# Reshaping a minibinder against a bacterial toxin 50 domain

The target was a bacterial toxin 50 domain-containing protein from Eubacteriales, and the sequence used may represent just one domain of it.

Target sequence: MGGLSSAAFYGAGRAVEAVKSSVRSDRESKLQEVFDLADSYTLSDDTFNNHILDRHGPNSTYRNKSHFDVDFDIRKGIDSTLRGDNFVVGPNTAGREGYIFEQTFISPIGTNSKGKPLYTLKAIINELGDVITAFPKK

The binder was a 90-residue minibinder, starting from this sequence: QLTPEEEYNRLTLVQPDLTLAELLAQGGTITAGGKTYDLRYSKSQVPSEDTVLSFFERRGKLYVLVRDNAYRVKDDGRFVFIMNVAVDDQ

Modelled complex:
Amino acid sequence: MGGLSSAAFYGAGRAVEAVKSSVRSDRESKLQEVFDLADSYTLSDDTFNNHILDRHGPNSTYRNKSHFDVDFDIRKGIDSTLRGDNFVVGPNTAGREGYIFEQTFISPIGTNSKGKPLYTLKAIINELGDVITAFPKK
Amino acid sequence: QLTPEEEYNRLTLVQPDLTLAELLAQGGTITAGGKTYDLRYSKSQVPSEDTVLSFFERRGKLYVLVRDNAYRVKDDGRFVFIMNVAVDDQ
């Protein structure tokens, strides 16, 4: 028999392909758009300094939030999470519009409120590709 | 013509779409990038044998569209939800 049930695969694929390729194309494009927004993200100095560092930087006074380690390059971490080998987690539904991206690092990137090490960076971008926050999480 | 960067970021169809019945007939597996995935999904993710699955690869990662949902297919074959991809009627 020719490769992996080629006849059945080919025949079924052709019939379904005619109807579903148009709908699949639109759905694929929606997913591609989100990856494109992440690849072209914008992180303003205002968001970085006055939101991310203020809440989650190593000198933050927010006791109930995670903090990045002083030696972790936060900007580079966000860049690798949004453009690199990342994991897309669906839209943030709790009253915030946007998309969640996470990357788990080999070494700790920060600590939780109890001082325990954290390895995962979470970044959130809005529908325009602007980073709205980033922080270490479990 | 796509730039190298655009090609690297692009979703690429792994094979023609197939139903769950067709997927099971080929052993419940998909091969992409030289790796064979032994797929693991729930009934709520793929509810019937006539449900159509579309598999894509991007940057060495496998993705699947099922109805209005997009999932990442992890290395162990699990479907992990990414987002709703429903499109509006025109």

The site on the target combined a helical surface, running from Lys20 to Asp39, with a region from Arg83 to Gly90 that was mostly loop, and the strand residue Tyr99. Every verdict on binding came from a prediction of the interface: structures and outcomes alike were computed, never measured.

Each design carried a single substitution and was compared with the incumbent, the best design up to that point.

## The margins of the interface

We began with T29I, in the binder's first strand, where the threonine had no steady contact with the target. The predicted effect was neutral. Isoleucine made no steady contact either, and despite small rearrangements elsewhere, the starting design remained the incumbent.

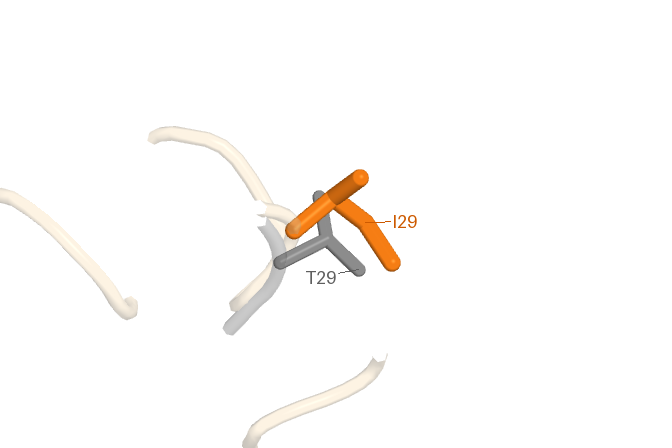
T29I, with the old binder laid onto the new pose, the old side chain gray and the new one orange; target residues, blue in the close-ups, are too distant to be drawn here. These views use one predicted model apiece and draw its polar contacts as dashes; the discussion ignores those that don't recur across predictions.

V85S changed a binder loop valine that rested against the target's Arg27. This design ranked worse. Serine still touched Arg27 and also reached Lys30, but the neighbouring binder residue, Ala86, lost its backbone hydrogen bond to Lys30. Valine may have held the loop in a more suitable shape.

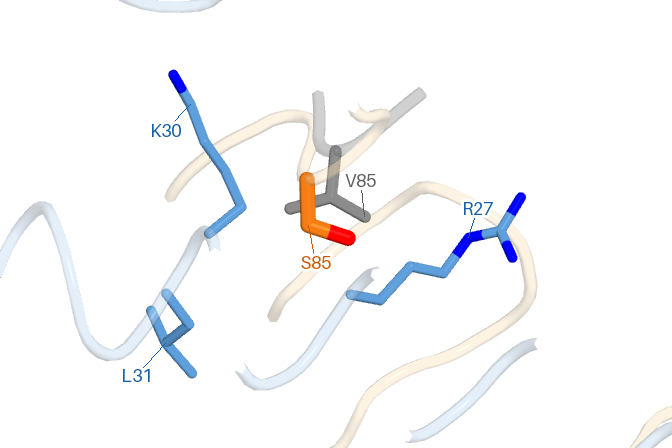
V85S with the target's Arg27, Lys30 and Leu31.

R72E reversed a charge in the binder's fifth strand, at an arginine that only grazed the target's Phe87. The modelled interface improved, and this design became the incumbent. Glutamate also just brushed Phe87, so the benefit was probably indirect. The binder's Lys61 now lay against the target's Asp85 and hydrogen-bonded to its backbone, and the binder's Tyr63 reached Leu31, although its Met83 left Lys30.

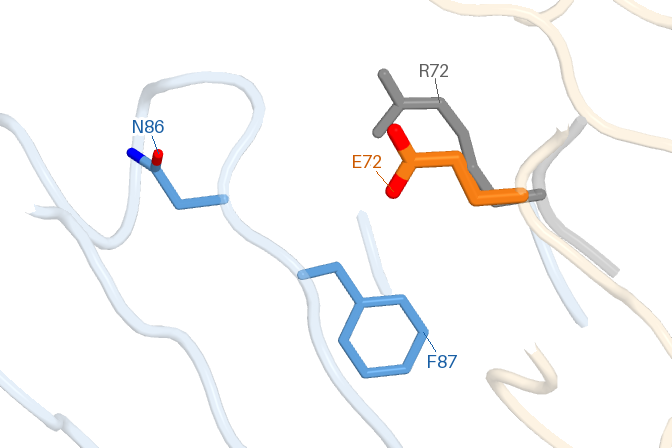
R72E beside the target's Asn86 and Phe87.

## The hydrophobic patch around the target's Leu31

L11I altered a binder loop leucine that nestled among the target's Glu28, Leu31, Gln32 and Phe35, with a backbone hydrogen bond to Gln32. The substitution was predicted to diminish binding. Isoleucine kept those partners, but contacts shuffled elsewhere, and the binder's Tyr63 and Ile82 both lost Leu31. Branching closer to the backbone may have changed how the binder sat on the helix.

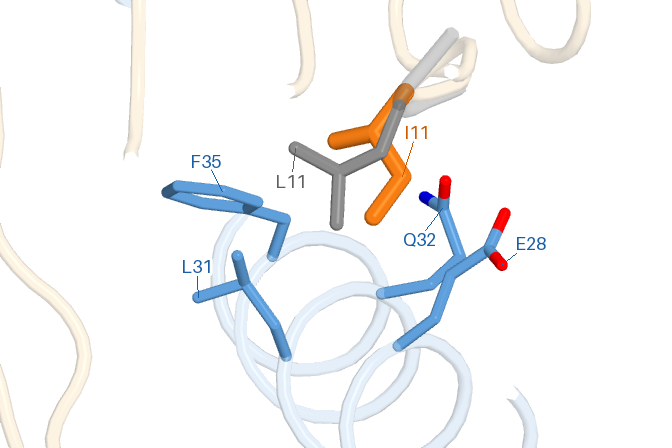
L11I among the target's Glu28, Leu31, Gln32 and Phe35.

I82L made the opposite exchange in the binder's sixth strand. The isoleucine there touched the target's Leu31 and Phe87 and formed a backbone-to-backbone hydrogen bond with Gly90. This design ranked better and took over as the incumbent, carrying R72E with it. Leucine kept Phe87 and the hydrogen bond while trading Leu31 for Val88, which suggested a closer fit to the target's loop.

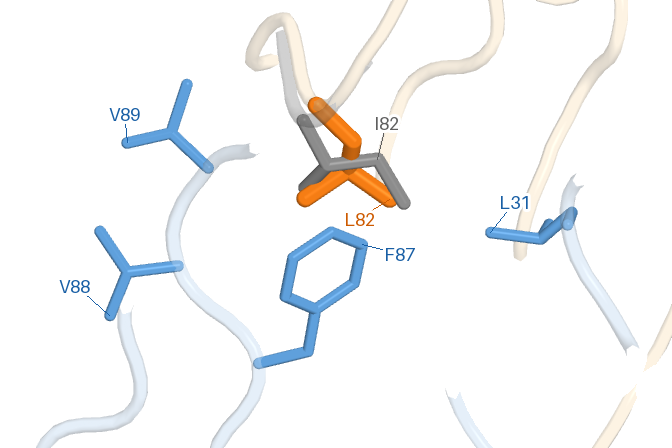
I82L with the target's Leu31, Phe87, Val88 and Val89.

## The helical face and the binder surface beyond it

F56N replaced a phenylalanine in the binder's third strand that lay against the target's Arg24 and Glu28. The modelled interface deteriorated sharply. The pose shifted, asparagine made only glancing contact with Phe35, and the binder's Asn9 lost its hydrogen bond to Asp36. Long charged side chains have nonpolar stems, which a ring probably covered far better than a small amide could.

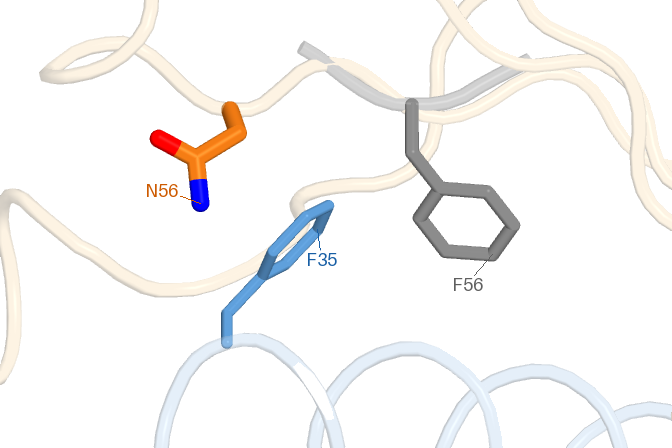
F56N and the target's Phe35, with the old binder laid onto the new pose.

Next came A70R, in the binder's fifth strand, where alanine scarcely reached the target's Leu31. The predicted effect was negative. Arginine only skimmed Arg27, and the binder moved, pulling its Leu13 and Asp17 away from the target's Arg24. A long, positive side chain may have been hard to accommodate near this arginine-rich surface.

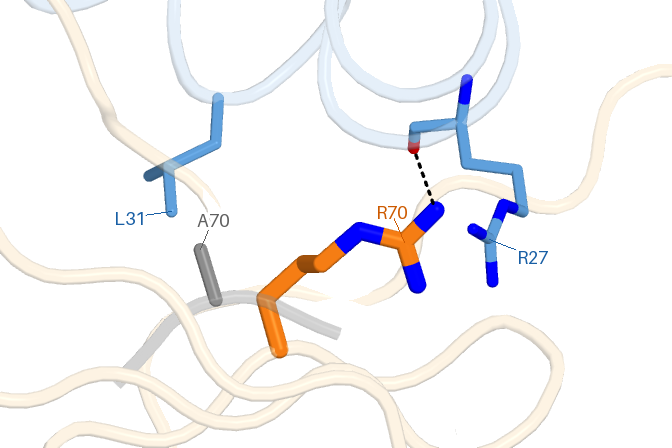
A70R near the target's Arg27 and Leu31.

E22I changed a glutamate in the binder's second helix that had no lasting contact with the target. The design ranked far worse. Isoleucine had no steady partner either, yet the pose shifted and the binder's Asn9 lost its contacts with Gln32, Phe35 and Asp36. Nothing in the contacts at position 22 explained this.

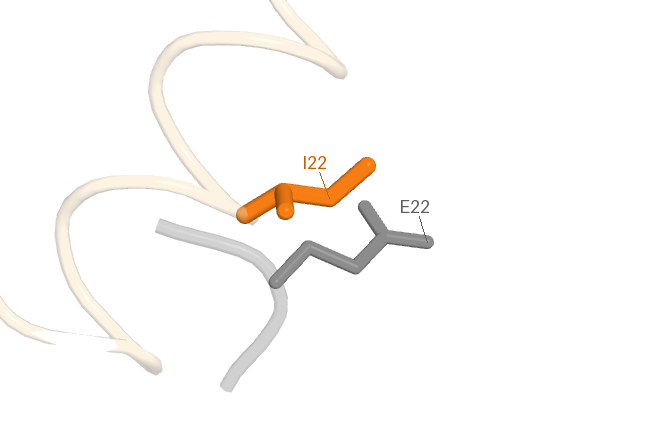
E22I, with the old binder laid onto the new pose and no target residue close enough to draw.

## The charged rim

R58K concerned an arginine in the binder's third strand that leaned on the target's Phe35 and formed a salt bridge with Asp85. The substitution was predicted to be neutral, so the incumbent stayed. Lysine preserved both interactions, presumably because it too offered a nonpolar stem and a positive tip, though the binder's Asn9 slipped off Phe35.

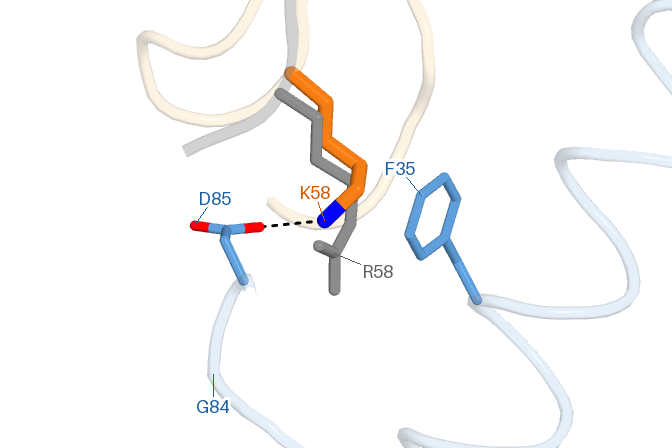
R58K with the target's Phe35, Gly84 and Asp85.

R67K made the same swap in a binder loop, where the arginine had a backbone hydrogen bond to the target's Arg27. The ranking hardly moved. The bond survived, as one would expect if it depended on the main chain.

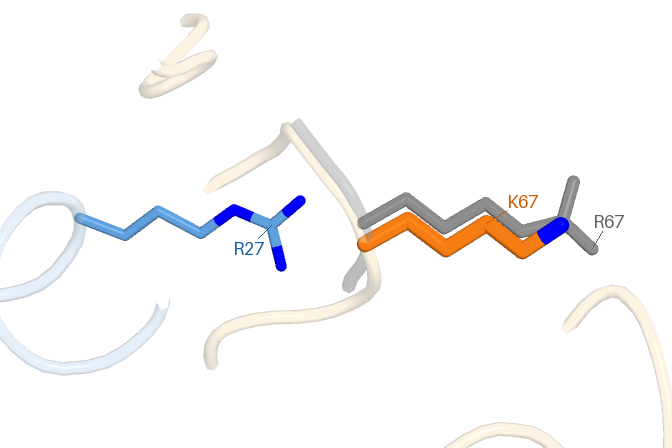
R67K beside the target's Arg27.

R58F put an aromatic ring in place of the binder arginine that spanned the target's Phe35 and Asp85. It was predicted to be strongly deleterious. The complex could not be modelled with confidence, so no new contacts could be trusted. Since lysine had been tolerated, the likely problem was the missing positive charge, the rigid ring, or both.

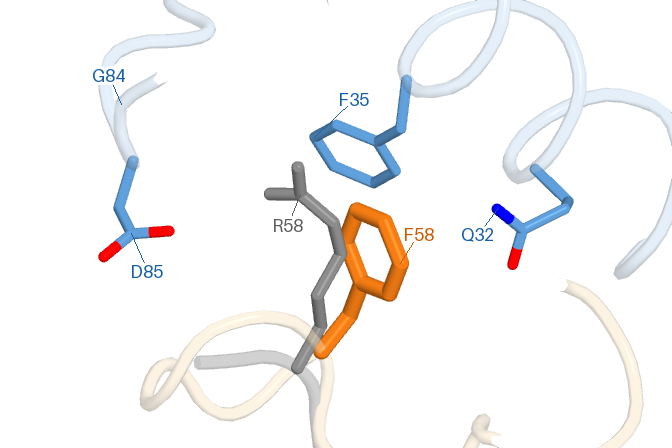
R58F, laid onto the earlier design's pose, with the target's Gln32, Phe35, Gly84 and Asp85.

## The periphery and the helix contacts

E22Q removed the charge from the binder's Glu22, which had no steady target partner. Predicted binding was essentially unchanged. Glutamine likewise formed no persistent contact, and its acceptance suggested that the charge itself was dispensable.

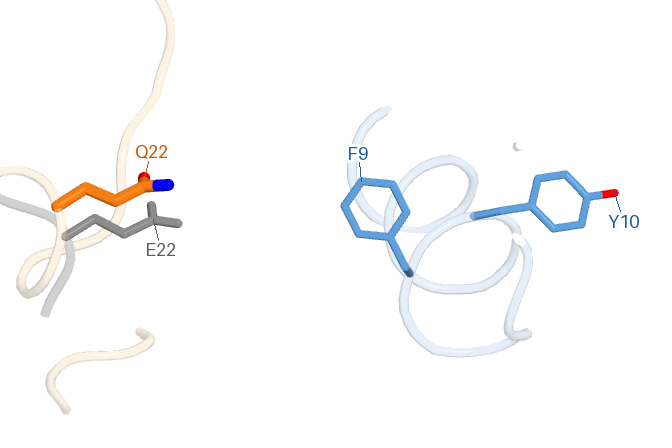
E22Q with the target's Phe9 and Tyr10.

V87M lengthened a binder loop residue that touched the target's Asp26 and Arg27. This design ranked about level with the incumbent and was not kept. Methionine held Asp26 but let go of Arg27, so that particular contact seemed to matter little.

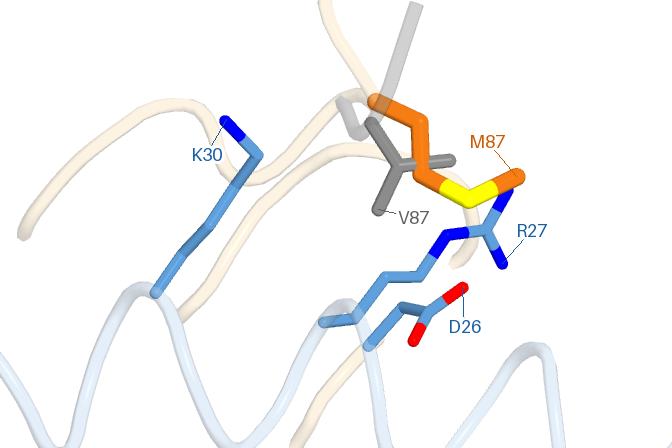
V87M near the target's Asp26, Arg27 and Lys30.

L11V shortened the binder leucine set among the target's Glu28, Leu31, Gln32 and Phe35. The predicted effect was strongly negative. Valine retained Phe35 and Gln32, including the backbone hydrogen bond, but no longer reached Glu28 or Leu31, and the binder's Met83 lost Tyr99. Valine shares isoleucine's early branch and is also shorter, which could explain its larger penalty.

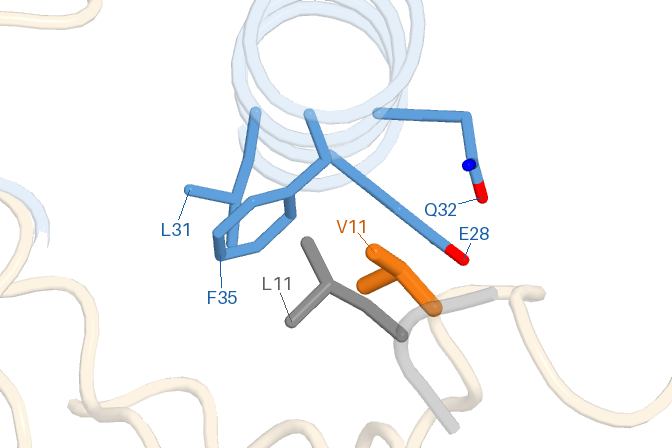
L11V among the target's Glu28, Leu31, Gln32 and Phe35.

F56Y added a hydroxyl to the binder ring lying on the target's Arg24 and Glu28. The modelled interface neither improved nor deteriorated appreciably. Tyrosine kept Glu28 while losing Arg24. Set beside the asparagine result, this suggested that a large ring mattered more than its exact contacts.

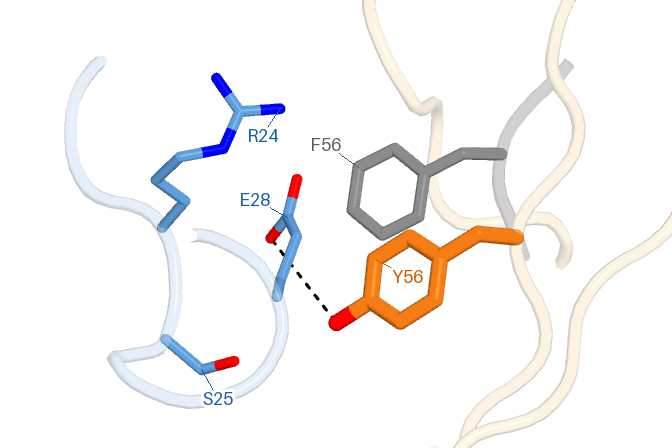
F56Y with the target's Arg24, Ser25 and Glu28.

E22L placed leucine at the binder's Glu22, still without a steady target contact. This was predicted to diminish binding greatly. Leucine found no stable partner, the pose shifted, and the binder's Asn9 lost the same contacts as with isoleucine. Both hydrophobic residues had fared badly where glutamine had not, implying a preference for polarity, although the mechanism remained unclear.

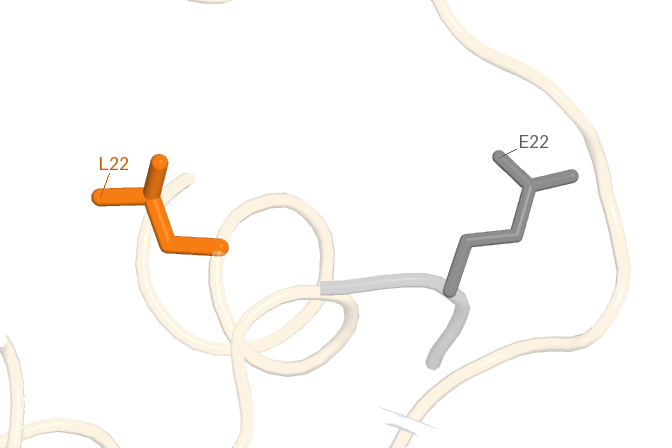
E22L, with the old binder laid onto the new pose and no target residue near enough to draw.

D68Q neutralised a binder loop aspartate that formed a salt bridge with the target's Arg27. The design ranked about the same, leaving the incumbent in place. Glutamine made only faint contact with Arg27, so the bridge apparently contributed little, as often happens when water competes for charges.

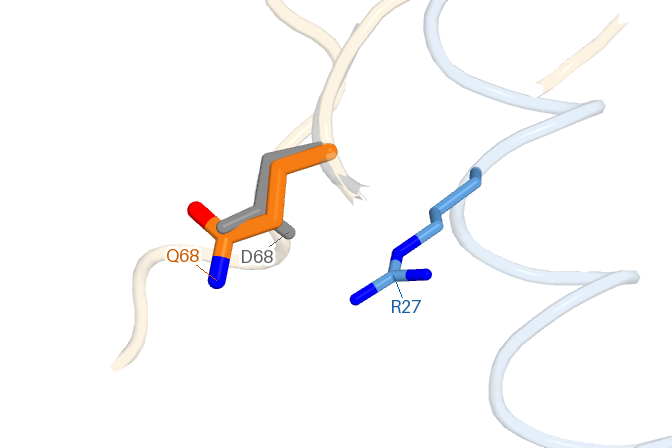
D68Q beside the target's Arg27.

## The whole interface

The best design carried R72E and I82L. It ranked far better than the start, and its interface was predicted with confidence.

Final sequence: QLTPEEEYNRLTLVQPDLTLAELLAQGGTITAGGKTYDLRYSKSQVPSEDTVLSFFERRGKLYVLVRDNAYEVKDDGRFVFLMNVAVDDQ

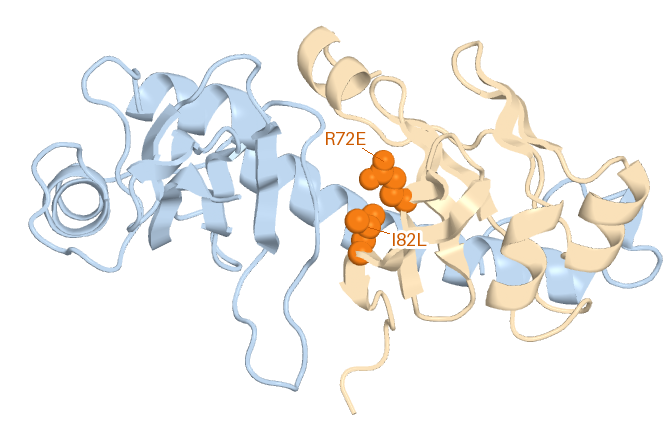
The final complex, with the target pale blue, the binder pale orange and the side chains that differ from the start as orange spheres.

So what did this target want? The predictions favored close nonpolar packing on its helical face and adjoining loop. Binder position 11 called for leucine against the target's Leu31 and Phe35, and position 56 for an aromatic ring against Glu28. At position 82, leucine suited the target's Phe87 and Val88 better than isoleucine. Position 58 favored a long, positive side chain reaching from the target's Phe35 to Asp85.

Around those anchors, the predictions preferred glutamate to arginine at binder position 72, a polar residue at 22, alanine to arginine at 70, and valine to serine at 85. Positions 29, 67, 68 and 87 tolerated the substitutions tried.

The changes predicted to cost most were valine at binder position 11, a small polar residue at 56, phenylalanine at 58, and hydrophobic residues at 22, even though that position had no steady contact with the target.